# Refining an antibody against a thioredoxin domain-containing protein

The target is a thioredoxin domain-containing protein from an unclassified Acidobacteriota, and the sequence may be one domain of it.

Target sequence: MAAGEIGSRLPDFSVNDLRGNALSSANFRGKVVLIDFWATWCQPCKKEMPGYQKLADTYGPRGLVVIGFKFDNMPDTEDPLQFAKSIGVHYPLAVATEDVRQRFGGIEGLPTTMIYDRDGILRTKVIGFEYAEKIEQALKPLL

Starting antibody, heavy and light variable domains, each numbered sequentially from its first residue: VH: QVQLVESGAEVKKPGSSVKVSCKASGGIYALYFASWVRQAPGRGLEWMGRFSHVFGTTNYAQNFPGRVTITADKSTSTVYMELRSLTSDDTAVYYCARLKGMIEMDVWGQGTMVTVSS VL: AIRMTQSPSTLSASVGDRVTITCRASQTIDDFLAWYQQKPGKAPKLLIYDASSLQSGVPSRFSGSGSGTEFTLTISSLQPDDFATYYCQQTDINYPSTFGQGTRLEIK

In silico complex, binder last:
């Protein structure tokens, strides 16, 4: 399976998040992992992310991990941590460098949401804005 | 201050094609996300499509199946719209616009009048 | 495609009047809606984005409201500069964008 296709594996990565904490794919073995690609200049991302914070709050105790990867291919329009604070998002956020984006098979648009099951297999990929309720429907069977 | 300058007015015959350019001033990356909108005389606005330089992708309105191509030239900060198989119904002013936040058209070109007549 | 319907098509009003223009979507678009003003011979100008957010440099007499399928643009006290045609646009990036047919605001 090519990276970023349904059935592909969660790629290996080891990065620091925007707060300086280590964020490694190895730490998510046995978890359902929601990856969200975003940017400070992406208005639809800004609308989507608060719903993902609610999913993290609700399902974190049941093994959901939510991670945001911010595109670095254009200058930020505001400080990324201030952006997150303004919309109440505190799940881990890291930079989606070109290397990270390629490990996920290349990202064709924003927002992009990827849900990996507990075996690290990609089960859902959504390109574009999506309501958190529909994402919830996709991730609940995996928990 | 970003300004968008479009190419000059054109008169075309039915069956031909037109290619309108839109050049950004004041910034190389002003057209990272751009859209084309047309307006026939006395009529409303009609969205034609958008271009994302960031992702190298385009999205087109369904009203122009196979007739519209939107392209860009990074080195000249220019976006193009080509409309093929012209009819008199394509007589309109063609606007380019920059998309703020990927969605809102906050800066517009001055418009390019395209007249299609035999 | 998501159909956007504006009402009224033409509105006559006097300086100082409060006016309201409505826009209805054929399906829910949440708050993915923009309002534009266009004067004859000119490109449109963005007034409102995200249904209710005022674009920088737009006078505070303009306001927008609504979500889902019904939206309004309100001008609280008309000025001479406000006589123009107004368009709504659905801006959900998951769909091809569409405009309402326009509302012409005329001097009474």
């Amino acid at each position: 399976m090519a990276a970023g296709e349904i059935g592909s594996r969660l790629p290996d990565f080891s990065v620091n998040d925007l707060r300086g904490n280590a964020l490694s794919s190895a730490n998510f073995r046995g978890k359902v992992v929601l990856i969200d690609f975003w940017a400070t200049w992406c208005q639809p991302c800004k609308k989507e992310m608060p719903g993902y914070q609610k999913l993290a709050d609700t399902y974190g105790p049941r093994g959901l991990v939510v991670i945001g990867f911010k595109f670095d291919n254009m200058p930020d329009t505001e400080d990324p941590l201030q952006f997150a604070k303004s919309i109440g998002v505190h799940y881990p956020l890291a930079v989606a460098t070109e290397d990270v984006r390629q490990r996920f098979g290349g990202i064709e648009g924003l927002p992009t949401t990827m849900i990996y099951d507990r075996d690290g297999i990609l089960r859902t990929k959504v390109i574009g804005f999506e309501y958190a309720e529909k994402i919830e429907q996709a991730l609940k069977p995996l928990l | 201050q970003v300004q968008l300058v479009e190419s000059g007015a054109e008169v075309k015959k039915p069956g031909s094609s037109v290619k309108v350019s839109c050049k950004a001033s004041g910034g190389i990356y002003a057209l990272y996300f751009a859209s084309w909108v047309r307006q026939a005389p006395g009529r409303g606005l009609e969205w034609m499509g958008r271009f994302s330089h960031v992702f190298g992708t385009t999205n087109y309105a369904q009203n122009f199946p196979g007739r519209v191509t939107i392209t860009a030239d990074k080195s000249t900060s220019t976006v193009y719209m080509e409309l093929r198989s012209l009819t008199s119904d394509d007589t309109a002013v063609y606007y380019c616009a920059r998309l703020k936040g990927m969605i809102e058209m906050d800066v517009w070109g001055q418009g390019t009048m395209v007249t299609v007549s035999s | 495609a998501i159909r956007m319907t504006q009402s009224p098509s033409t509105l006559s009003a006097s300086v100082g009047d409060r006016v309201t223009i409505t826009c209805r979507a054929s399906q829910t678009i949440d708050d993915f809606l923009a309002w534009y003003q266009q004067k004859p011979g000119k490109a449109p100008k963005l007034l409102i984005y995200d249904a209710s957010s005022l674009q920088s440099g737009v006078p505070s007499r303009f306001s927008g409201s609504g979500s889902g399928t019904e939206f309004t643009l309100t001008i609280s006290s008309l000025q001479p500069d406000d006589f123009a045609t107004y368009y709504c646009q659905q801006t959900d990036i998951n769909y091809p964008s569409t405009f309402g047919q326009g509302t012409r605001l005329e001097i009474k």

Every structure and outcome below is a structure prediction model's view of the interface, not a laboratory measurement.

## Heavy-chain G101M with light-chain F32H

This design carried two mutations. Heavy-chain G101, in CDR-H3, made a backbone-to-backbone hydrogen bond with target Q43. Light-chain F32, in CDR-L1, packed against target K47 and F129. Together the mutations were predicted to be neutral, so the starting antibody remained the running best. M101 kept the backbone bond and added side-chain contact with W41 and Q43, while H32 hydrogen-bonded to K47 but lost F129. A gain at one site may have offset a loss at the other, though the paired test cannot show this.

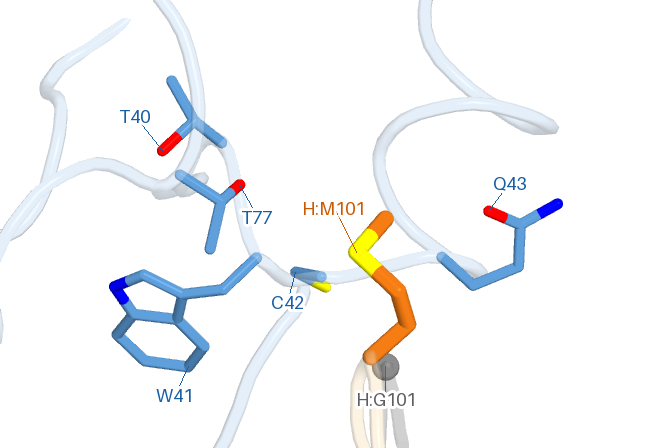
Heavy-chain G101M near target W41 and Q43, with the old side chain in gray, the new one in orange and the target's residues in blue. Only one of the repeated predictions is pictured each time, with dashes for its possible hydrogen bonds; the description keeps to bonds found in a majority of the models.

## Heavy-chain Y32G

Heavy-chain Y32, in CDR-H1, packed against target M74, a loop residue. This mutation removed its side chain. The design was predicted to bind worse, and the running best did not change. G32 had almost no contact left with M74, and a new contact between light-chain I93 and target G128 did not make up for it. The likely reason is lost hydrophobic surface, since glycine has no side chain to cover the methionine.

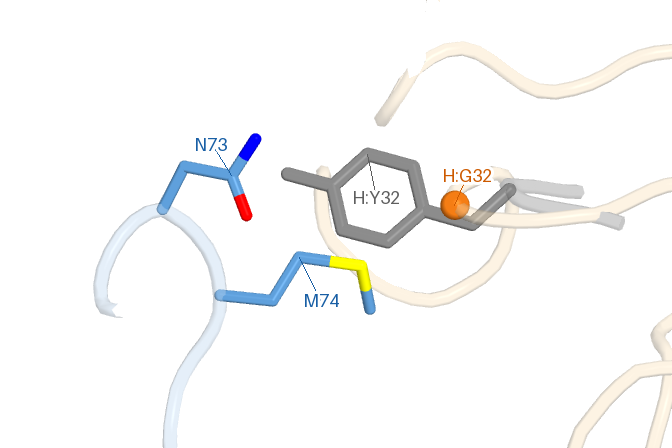
Heavy-chain Y32G beside target N73 and M74.

## Heavy-chain F33W

Heavy-chain F33, also in CDR-H1, packed against target W41. The mutation exchanged one aromatic side chain for a larger one. It was expected to reduce affinity greatly, and the running best stayed in place. The model could not place W33 with confidence, so no new contacts can be described. Tryptophan's extra bulk may be more than this site accommodates.

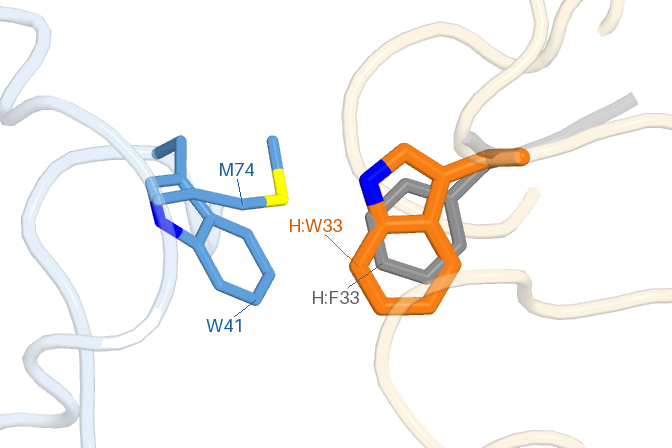
Heavy-chain F33W near target W41 and M74.

## Heavy-chain E104T

Heavy-chain E104, in CDR-H3, had no steady contact with the target. The mutation replaced its negatively charged side chain with a smaller, neutral one. This design was predicted to be beneficial and became the running best. T104 made no steady contact either. The visible change was elsewhere: light-chain T28 now packed against target Y131 and hydrogen-bonded to it. The contacts do not show how a change at position 104 would produce that, so the cause remains open.

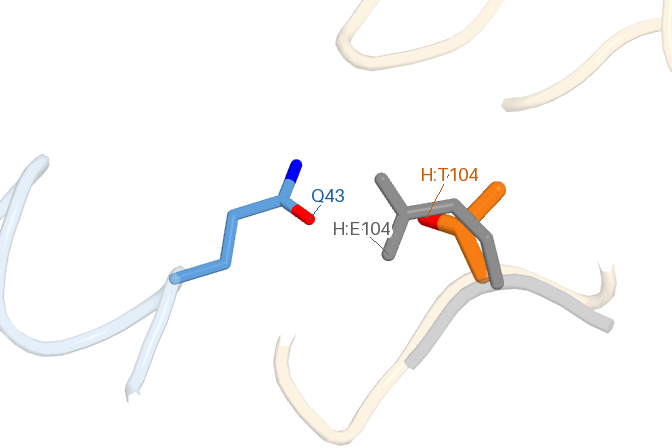
Heavy-chain E104T, with target Q43 the nearest residue drawn.

## Heavy-chain F33R

Here the mutation returned to heavy-chain F33 and its packing against target W41, this time introducing a long, positively charged side chain. The design was predicted to bind far worse and was not carried forward. As with tryptophan, the model gave no reliable placement for the new residue. Arginine is both larger than phenylalanine and charged, and either property could plausibly disturb a contact built on aromatic packing.

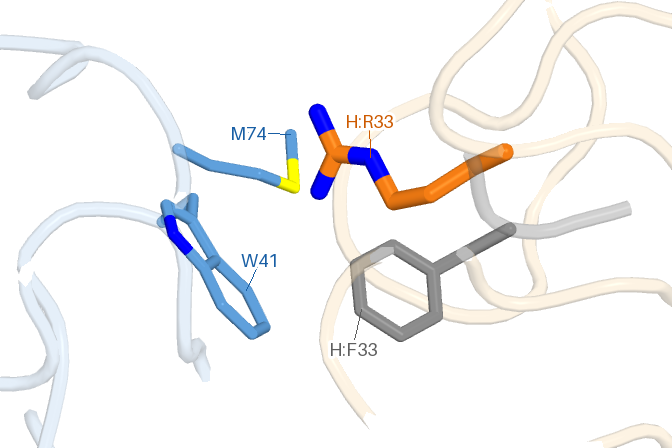
Heavy-chain F33R near target W41 and M74.

## Light-chain F32Y

In the running best, light-chain F32 packed against target P44, K47 and F129. The mutation kept the aromatic ring and added a hydroxyl group. It was predicted to be strongly deleterious, leaving the running best as it was. Y32 still touched the same three residues, but light-chain T28 lost both its hydrogen bond to Y131 and its packing there. That loss fits the poorer prediction, although the contacts do not reveal why one hydroxyl should cause it.

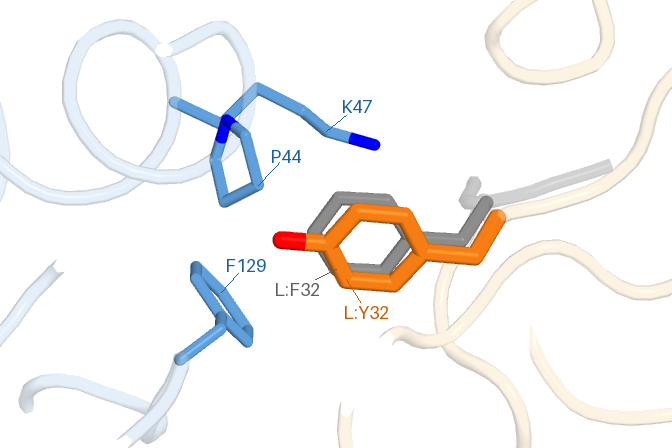
Light-chain F32Y beside target P44, K47 and F129.

## Heavy-chain F33Y with light-chain F32L

Two phenylalanines changed at once. Heavy-chain F33 packed against target W41, and light-chain F32 against target P44, K47 and F129. The pair was expected to reduce affinity by a wide margin, and the running best was kept. Neither Y33 nor L32 could be placed confidently. Both mutations altered a hydrophobic aromatic contact, one by adding a polar group and the other by removing the ring, but the harm cannot be assigned to either alone.

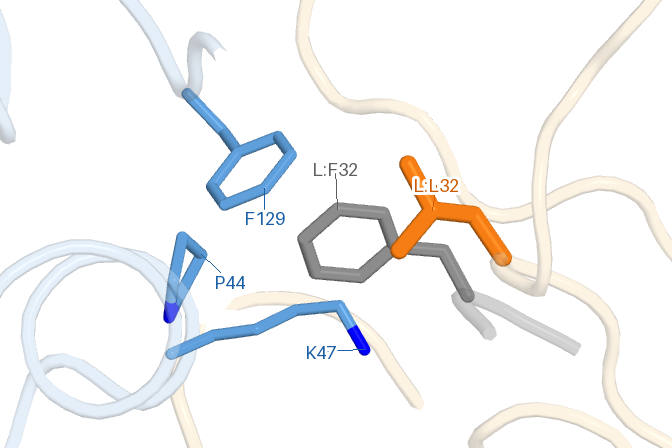
Light-chain F32L beside target P44, K47 and F129.

## Light-chain D30A

Light-chain D30, in CDR-L1, packed against target Y131, and its backbone hydrogen-bonded to the same residue. The mutation cut the charged side chain back to a methyl group. This design was predicted to bind far better and became the new running best. A30 retained both the packing and the backbone bond. The acidic side chain was evidently not needed for these contacts, but since they did not change, they do not explain so large a gain.

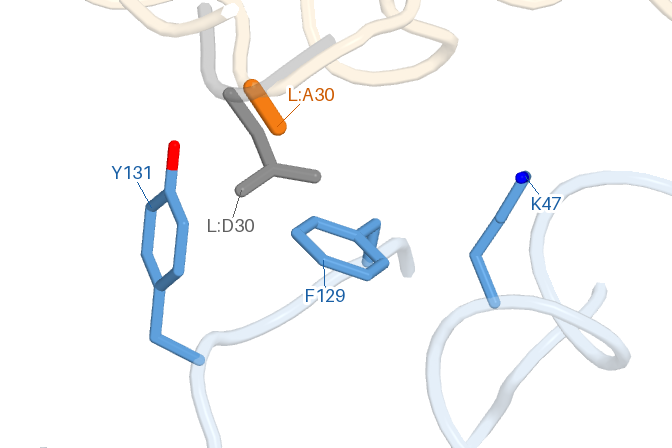
Light-chain D30A near target K47, F129 and Y131.

## Heavy-chain F55L

Heavy-chain F55, in CDR-H2, packed against target F71, E108, G109 and L110. The mutation replaced its ring with a smaller, non-aromatic hydrophobic side chain. The outcome was predicted to be far worse, so the mutation was dropped. L55 still touched F71, E108 and G109 but no longer reached L110. The backbone of heavy-chain V54 gained a hydrogen bond to N73, which evidently did not compensate. Leucine probably fills this hydrophobic patch less completely than phenylalanine.

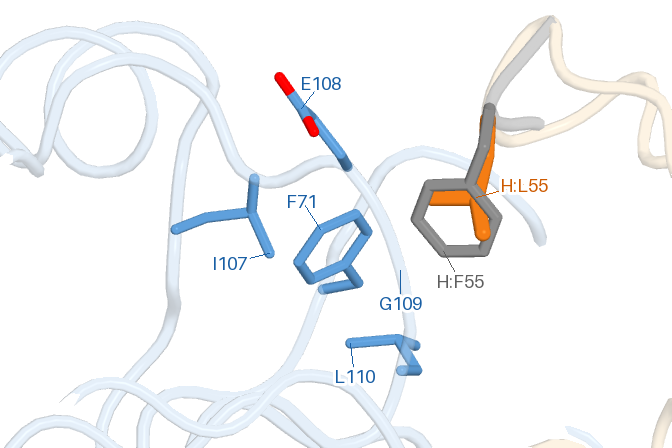
Heavy-chain F55L among target F71, E108, G109 and L110.

## Light-chain D31N

Light-chain D31, in CDR-L1, packed against target K47 and formed a salt bridge with it. The mutation preserved the side chain's approximate size but removed its negative charge. It was predicted to be deleterious, and the running best was unchanged. N31 still packed against K47 and hydrogen-bonded to it, but the salt bridge was gone. A neutral partner probably satisfies the positively charged lysine less well.

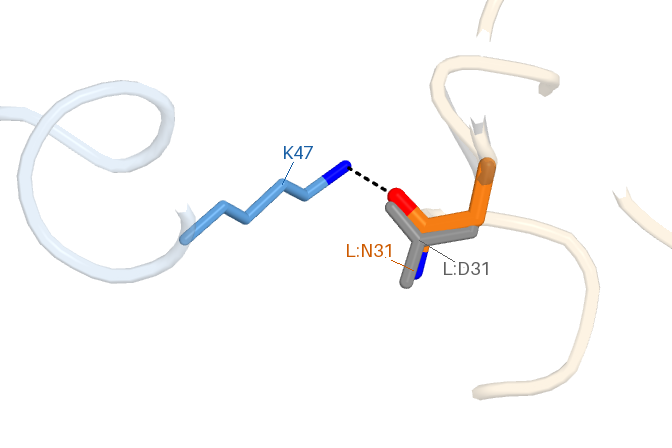
Light-chain D31N facing target K47.

## Heavy-chain G101E with light-chain D92H

This design again combined two mutations. Heavy-chain G101 made its backbone-to-backbone hydrogen bond with target Q43, while light-chain D92, in CDR-L3, had no steady contact with the target. The pair was expected to enhance affinity and became the running best. E101 kept the backbone bond, packed against W41 and Q43, and formed a salt bridge with K46, despite lying close to the like-charged E78. H92 packed against F129. Charge pairing and aromatic contact are both plausible contributors, but their shares cannot be separated.

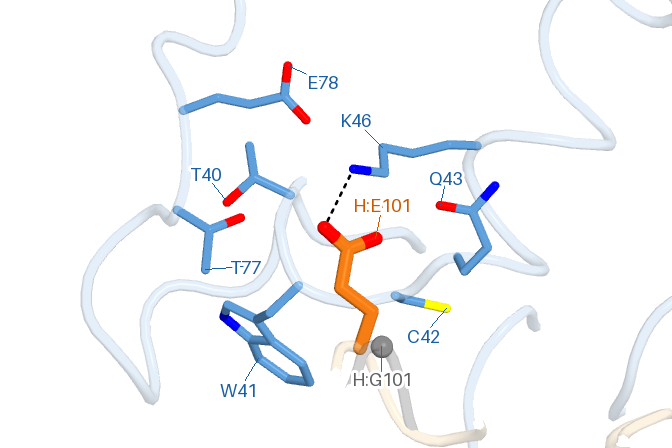
Heavy-chain G101E near target W41, Q43, K46 and E78.

## Light-chain N94H

Light-chain N94, in CDR-L3, packed against target G128 and F129, and its side chain hydrogen-bonded to the backbone of F129. The mutation introduced a larger, ring-bearing polar side chain. It was predicted to bind far worse and was not kept. H94 lost all of those contacts and only brushed I127, while light-chain T28 stopped packing against Y131. The bulkier ring may not fit where asparagine did.

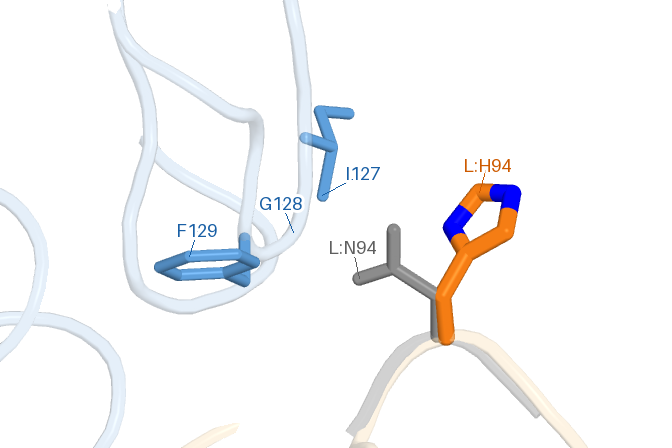
Light-chain N94H near target I127, G128 and F129.

## Light-chain I29V

Light-chain I29, in CDR-L1, made only marginal contact with target Y131. The mutation shortened a hydrophobic side chain slightly. The change was predicted to be neutral, so the running best stayed as it was. V29 had no steady contact with the target. Light-chain T28 also lost its packing against Y131, and light-chain N94 its packing against F129, so the contacts alone would have suggested some harm.

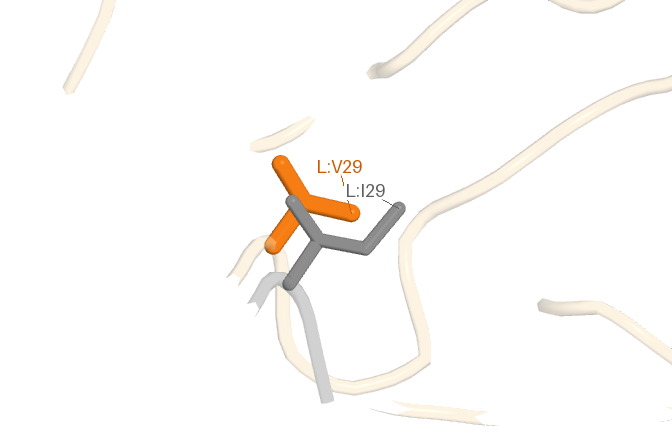
Light-chain I29V, with no target residue close enough to be drawn.

## Light-chain N94I

The last mutation returned to light-chain N94, which packed against target G128 and F129 and hydrogen-bonded through its side chain to the backbone of F129. Isoleucine is hydrophobic and cannot form such a side-chain bond. The design was predicted to bind worse, and the running best stood. I94 packed only against G128. Losing the hydrogen bond and the F129 contact is the likely reason.

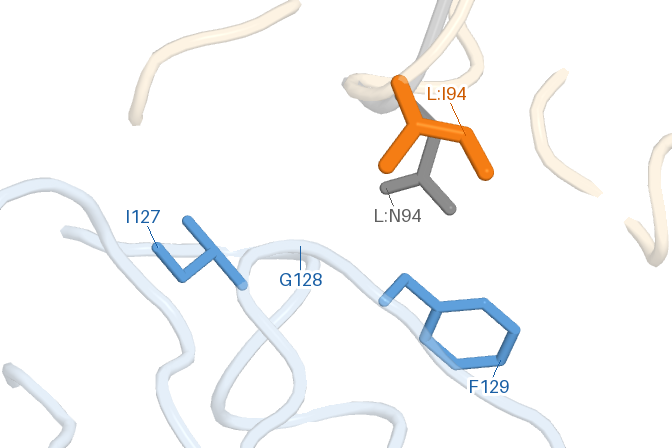
Light-chain N94I near target I127, G128 and F129.

## The overall best design

The best design combined heavy-chain E104T and G101E with light-chain D30A and D92H. It was predicted to bind far better than the starting antibody, with a confidently modelled interface.

Final antibody, heavy and light variable domains: VH: QVQLVESGAEVKKPGSSVKVSCKASGGIYALYFASWVRQAPGRGLEWMGRFSHVFGTTNYAQNFPGRVTITADKSTSTVYMELRSLTSDDTAVYYCARLKEMITMDVWGQGTMVTVSS VL: AIRMTQSPSTLSASVGDRVTITCRASQTIADFLAWYQQKPGKAPKLLIYDASSLQSGVPSRFSGSGSGTEFTLTISSLQPDDFATYYCQQTHINYPSTFGQGTRLEIK

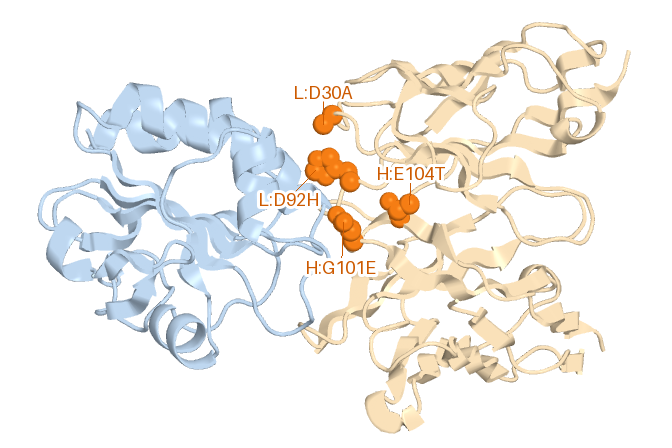
The whole final complex, with the target in pale blue, the binder in pale orange and the side chains that differ from the start as orange spheres.

## What this target wants from a binder

The predictions favor a heavy chain that covers the target's hydrophobic surface with well-fitted side chains. Position 33 favors phenylalanine against W41: tryptophan and arginine were each predicted to be far worse, and tyrosine failed in a pair. Position 55 favors phenylalanine over leucine against F71 and L110, and position 32 needs a side chain, such as tyrosine, to cover M74.

On the light chain, the predictions favor a negative charge at position 31 to pair with K47, and asparagine at 94 to bond with the backbone of F129. Phenylalanine looks safest at 32. Tyrosine was predicted to be far worse there, while histidine and leucine were tried only in pairs.

Acidic residues are not favored everywhere. Alanine was preferred to aspartate at light-chain 30, and threonine to glutamate at heavy-chain 104, for reasons the contacts leave unclear. Glutamate at heavy-chain 101, near K46, and histidine at light-chain 92, near F129, are promising as a pair, but neither has been tested alone.